Target, an SMI1/KNR4 family protein from Streptomyces: MLVFGVENQGGFFWSLLWSLDGPEADPTVWFREFDEEPIAEQEPLSGFLIQFSLFEASMSADYVALPRRLTAAQAARLTEALHLVPLRPFWPWAPTHFYVAPGLVVHVSSEDGEEFDVWAGASHRSALAPLADLPVDWIRFDG

Starting design, a 75-residue minibinder: GRYYLRFSLGSRSLPIPLDTDDEEEAEEKLEEFKEDIDEIVESQAENEDYSEALEATKELGISISSDNITLEKEN

The site spans the target's largely hydrophobic helical surface from Leu45 to Ala57, a strand bearing Leu16 and Trp18, the loop around Pro86, and a patch around Val105. Binding effects here, like the structures, are computational judgments rather than measurements.

Each mutant is built on and compared with the reference, the best design so far. Replaced residues always belong to the binder, and their contact partners to the target.

Q: Ser13 has no steady contact, and Glu32 rests against target Trp18. Are S13P and E32F predicted to weaken binding?

A: No, predicted binding looks unaffected, so the starting design remains the reference. Pro13 finds no partner, and Phe32 adds target Leu20 without evident benefit.

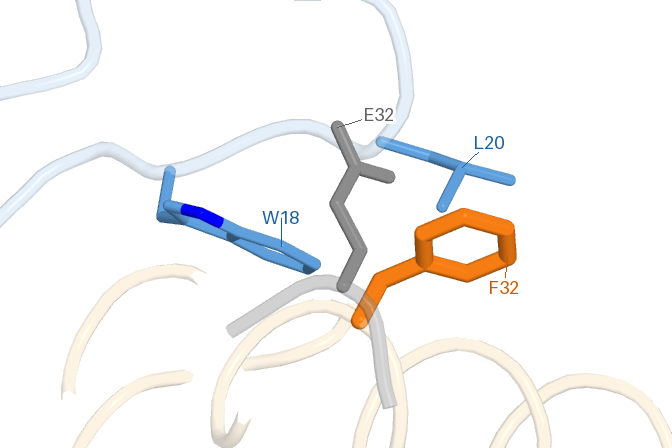
E32F beside target Trp18 and Leu20, with the old side chain gray, the new one orange and target residues blue. Dashes in these pictures mark polar contacts in a single prediction; the text goes by what most predictions agree on, which may be fewer bonds.

Q: Phe7 meets target Leu49, and loop residue Leu18 meets target Trp18. How does modelled binding shift, if at all, with F7L and L18M?

A: It doesn't shift appreciably. Leu7 only grazes Leu49 and Met18 has no steady partner, suggesting that neither original contact is essential.

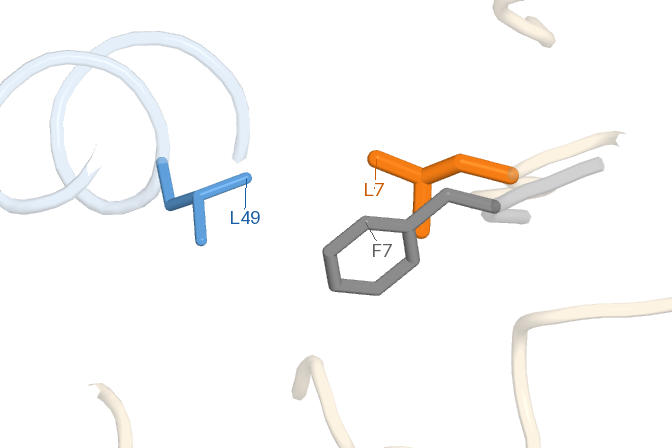
F7L beside target Leu49.

Q: Phe7 touches target Leu49, while Gln44, in the first helix, touches Ile50 and hydrogen-bonds to the Ser46 backbone. Would a mutant with F7W and Q44G be expected to beat the reference?

A: Probably not; it is predicted to fall short. Trp7 keeps Leu49, but Gly44 loses both partners, and binder Ser11 loses its hydrogen bonds to target Glu56. Glycine may loosen the helix, or tryptophan may displace the first strand.

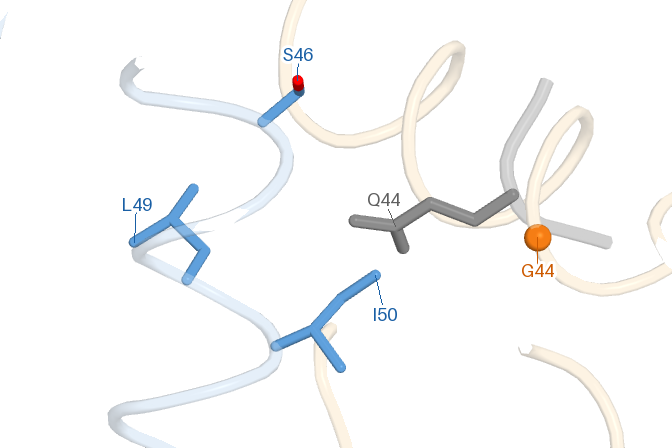
Q44G beside target Ser46, Leu49 and Ile50.

Q: Leu60, in the second helix, nestles among target Ala57, Gly103, Val105, Ala122 and Ser123. Loop residue Ile64 touches Leu49 and Ser53. Do L60V and I64F improve computed affinity?

A: No, computed affinity drops sharply. Val60 merely brushes Gly103 and Val105, and Phe64 keeps only Leu49. Valine is probably too short for this pocket, though the bulky phenylalanine may share the blame.

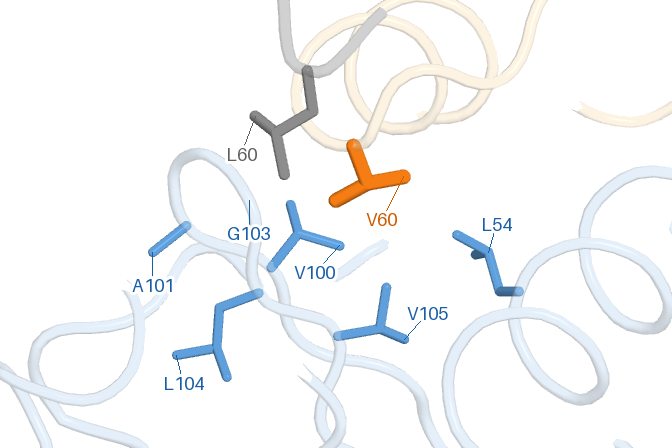
L60V near target Leu54, Gly103 and Val105, with the old binder laid onto the new pose.

Q: Glu32 touches target Trp18, and Glu59 hydrogen-bonds to the Gly103 backbone. Is the mutant with E32K and E59Q predicted to bind more strongly?

A: No, it appears comparable. Lys32 keeps Trp18 and adds Leu20, while Gln59 preserves the bond. Neither position seems to need a negative charge.

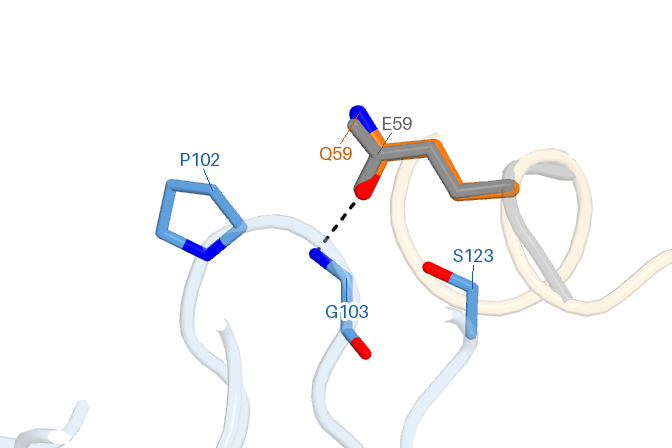
E59Q beside target Pro102, Gly103 and Ser123.

Q: In the first helix, Lys29 lies against target Trp18 and Leu20, and Gln44 engages Ser46 and Ile50. Do K29G and Q44Y weaken predicted binding?

A: No, they strengthen it in the prediction, and this mutant becomes the reference. Tyr44 keeps glutamine's contacts and also presses against Ser46, while Gly29 hardly reaches its partners. The ring's broader surface is a plausible cause, although neither replacement is tested alone.

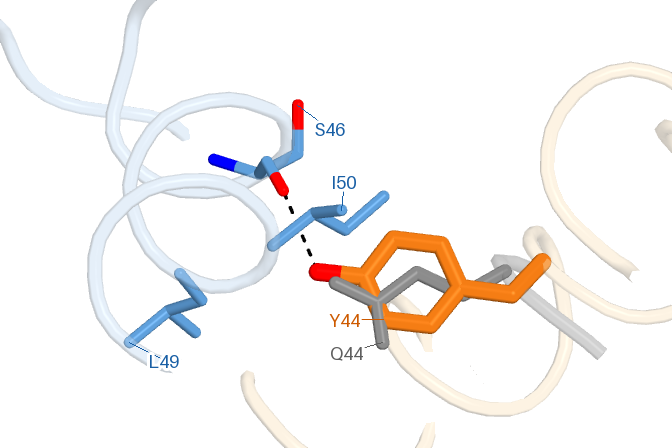
Q44Y beside target Ser46, Leu49 and Ile50.

Q: Glu32 leans on target Trp18, and its helix neighbor Asp36 hydrogen-bonds to it. Which way, if any, do E32W and D36L move modelled binding?

A: It moves downward. Trp32 touches target Trp18, Pro23 and Pro27, and Leu36 trades its hydrogen bond for contact with Leu45. Binder Phe33 loses Trp18, and binder Tyr44 its bond to Ser46. The added hydrophobic bulk may unseat the helix.

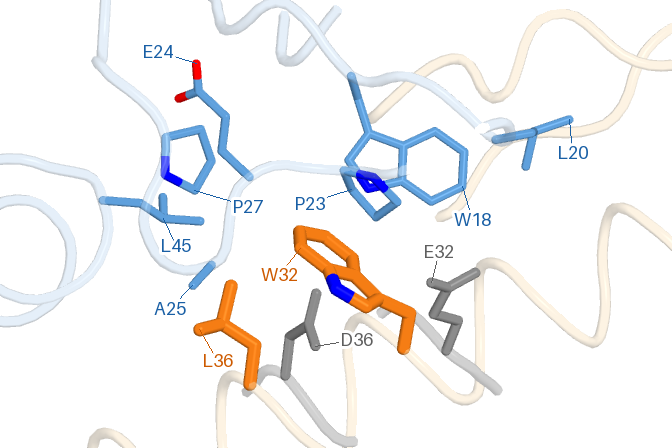
E32W and D36L near target Trp18, Pro23, Pro27 and Leu45.

Q: Glu32 touches target Trp18, and Ile64 now covers Leu49, Ile50 and Ser53. If built, would a mutant with E32D and I64V be expected to outdo the reference?

A: Probably not; its predicted binding is weaker. Asp32 retains Trp18, but Val64 only skims Leu49 and Ser53, and binder Tyr44 loses its bond to Ser46. Thinner packing may contribute, but the cost cannot be assigned to either replacement.

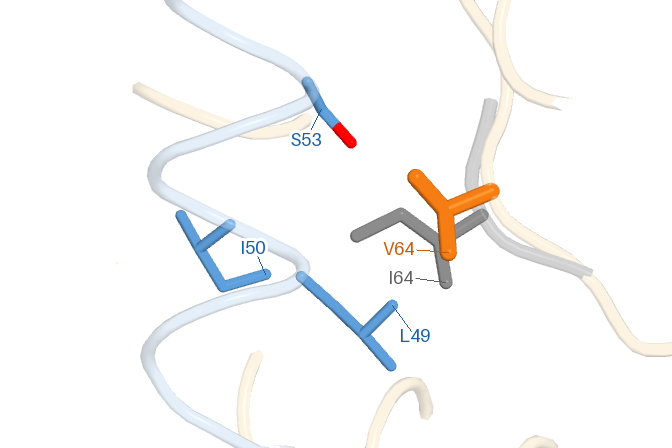
I64V beside target Leu49, Ile50 and Ser53.

Q: In the second helix, Asp49 touches target Pro86 and Glu52 touches His83. Do D49L and E52P raise computed affinity?

A: No, computed affinity is steady. Both contacts persist, and the Leu49 backbone of the binder hydrogen-bonds to His83. Losses along the binder's first helix may offset that gain.

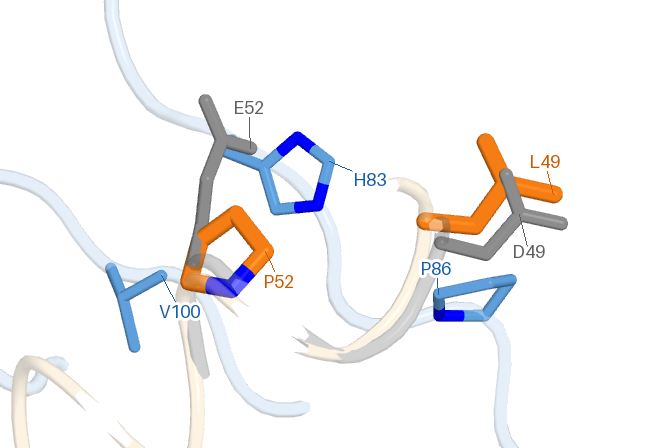
D49L and E52P beside target His83, Pro86 and Val100.

Q: Pro15, in the second strand, touches target Val3 and Phe4, while Asp36 hydrogen-bonds to Trp18. Are P15I and D36R predicted to give stronger binding?

A: Yes, predicted binding is stronger, and both carry forward into the reference. Ile15 touches target Phe4 and Val6 and pairs backbone to backbone with Trp14 and Leu16. Arg36 lies against Trp18 and hydrogen-bonds to the backbones of Glu24 and Ala25. Proline lacks the amide hydrogen used in strand pairing, so removing it probably helps, as may arginine's reach.

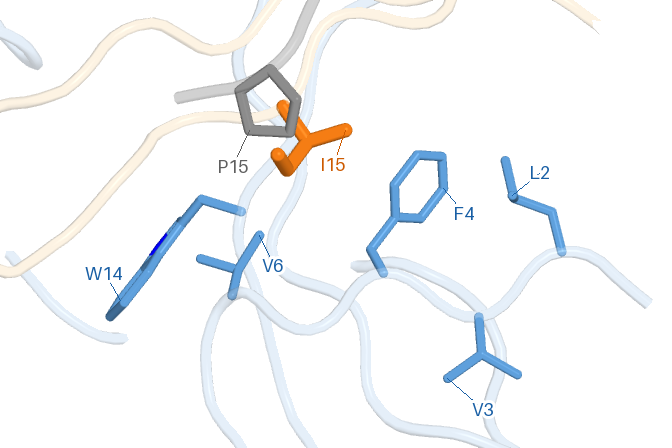
P15I near target Val3, Phe4, Val6 and Trp14.

Q: Binder Leu18 touches target Trp18, and Ile64 touches target Leu49 and Ser53. Are L18W and I64V expected to weaken binding?

A: No, modelled binding looks unchanged. The new tryptophan reaches target Trp18 and Leu20, while Val64 just grazes Ser53. Either the gains compensate, or shortening residue 64 costs little by itself.

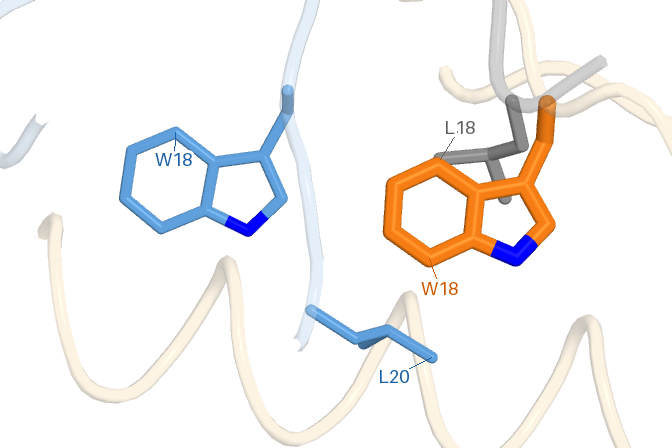
Binder replacement L18W beside target Trp18 and Leu20.

Q: Strand residue Ile16 sits against target Leu16 and Trp18, and helix residue Glu25 against Leu20. How does predicted binding respond to I16Y and E25M?

A: It shifts downward. Tyr16 adds target Leu2, but Met25 and binder Thr20 lose Leu20, and binder Leu14 loses Trp14. Tyrosine may crowd the paired strands, though the change at 25 could also matter.

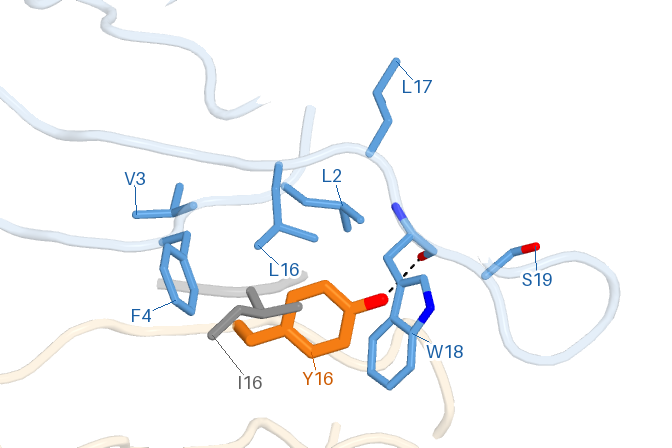
I16Y near target Leu2, Leu16 and Trp18.

Q: Pro17, in the second strand, touches target Phe4. Thr57, in the second helix, touches Ser53, Leu54 and Ala57. Would a mutant with P17Y and T57S be expected to beat the reference?

A: Most likely, yes; it is predicted to bind better and becomes the reference. Tyr17 touches target Phe4 and Ser15 and pairs with the backbones of Leu16 and Trp18. Ser57 gives up Leu54 and Ala57 but hydrogen-bonds to Ser53. Longer strand pairing and the new polar contact could each contribute.

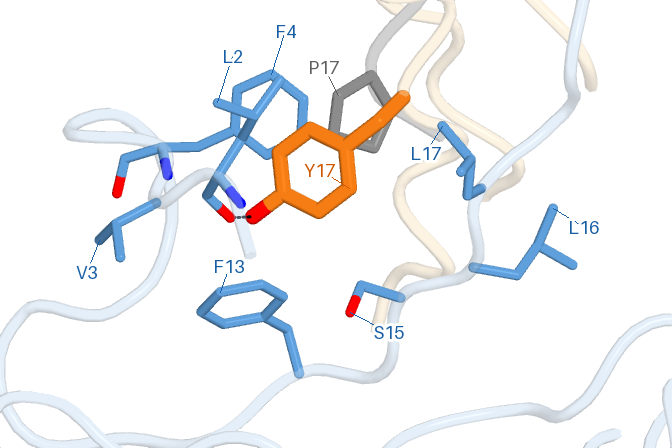
P17Y near target Phe4, Ser15 and Leu16.

Q: Ser13 now pairs with the backbone of target Trp14, and loop residue Ile62 touches Ser53, Glu56 and Ala57. Do S13A and I62L improve modelled affinity?

A: No, modelled affinity holds steady. Ala13 and Leu62 keep the same contacts, presumably because one works through its backbone and the other is similar in size to isoleucine.

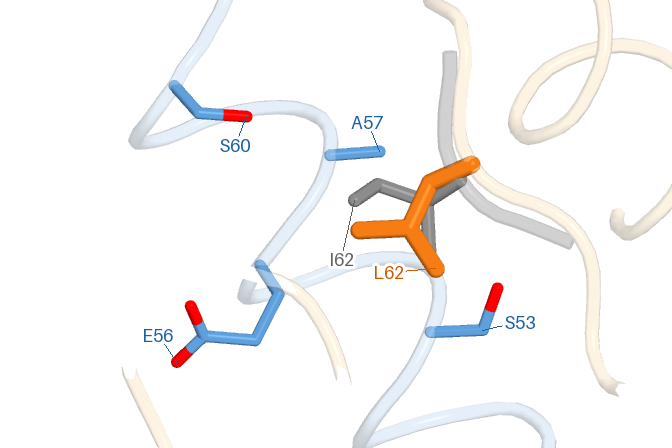
I62L beside target Ser53, Glu56, Ala57 and Ser60.

Q: Tyr17 pairs with the target strand and touches Phe4 and Ser15, while Glu52 touches His83 and Val100. Is the mutant with Y17M and E52S predicted to bind more tightly?

A: No, it appears about equal. Met17 moves its side-chain contact to target Leu17 but keeps the pairing, and Ser52 scarcely reaches its partners. This suggests that the backbone at 17 matters more than the ring.

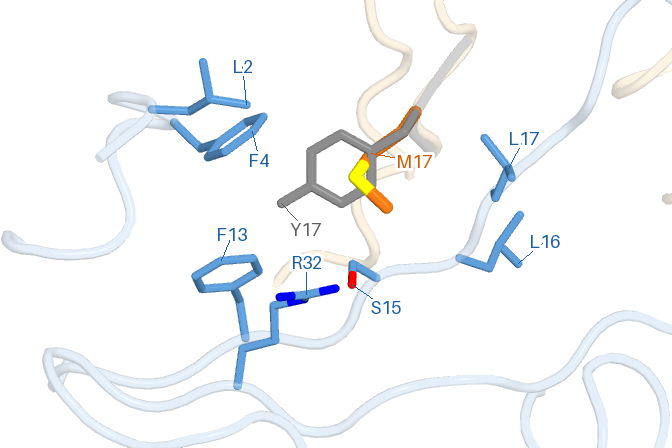
Y17M near target Phe4, Ser15, Leu16 and Leu17.

Q: Glu52 meets target His83 and Val100, and Ile62 meets Ser53, Glu56 and Ala57. Do E52T and I62H weaken computed binding?

A: No, computed binding looks unaffected. Thr52 keeps only His83, and His62 exchanges Ser53 for a hydrogen bond to target Ser60. Both positions seem tolerant.

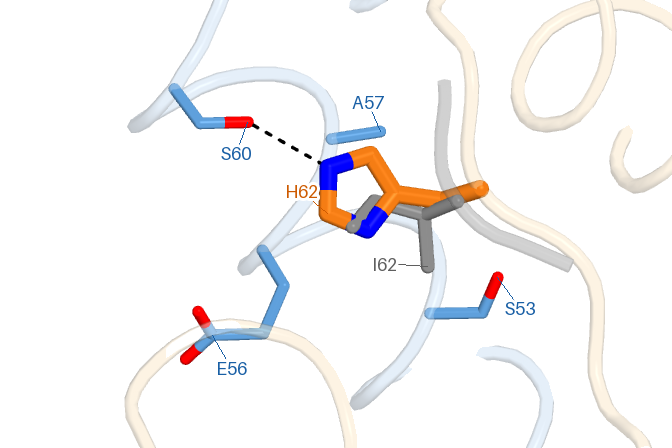
I62H beside target Ser53, Glu56, Ala57 and Ser60.

The best design overall carries P15I, P17Y, K29G, D36R, Q44Y and T57S, and is predicted to bind far better than the starting design.

Its sequence: GRYYLRFSLGSRSLIIYLDTDDEEEAEEGLEEFKERIDEIVESYAENEDYSEALEASKELGISISSDNITLEKEN

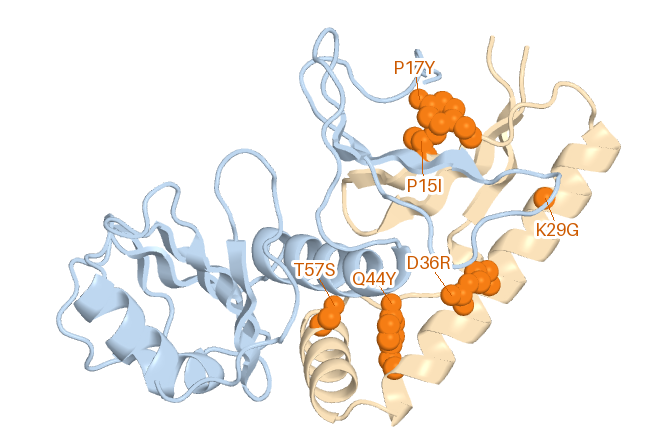
The final complex, with the target pale blue, the binder pale orange and side chains that differ from the start as orange spheres.

The predictions favor a binder strand whose positions 13, 15 and 17 pair with the target backbone from Trp14 to Trp18. Isoleucine suits 15 and 16, and either tyrosine or methionine serves at 17. In the binder's first helix, they favor a long hydrogen-bond donor such as Arg36 near target Ala25, hydrophobic Phe33 and Ile40 against target Leu45, and aromatic Tyr44 over target Ser46 and Ile50. In the second helix, they favor small, polar Ser57 facing target Ser53, and Leu60 filling the pocket around target Val105. Binder positions 52 and 62 accept varied side chains.

Because the replacements come in pairs, individual preferences remain inferences. With that caution, the predictions argue against proline at 15 or 17, glycine at 44, a shorter side chain at 60, aromatic rings at 16 or 64, and hydrophobic replacements at 32 and 36 together.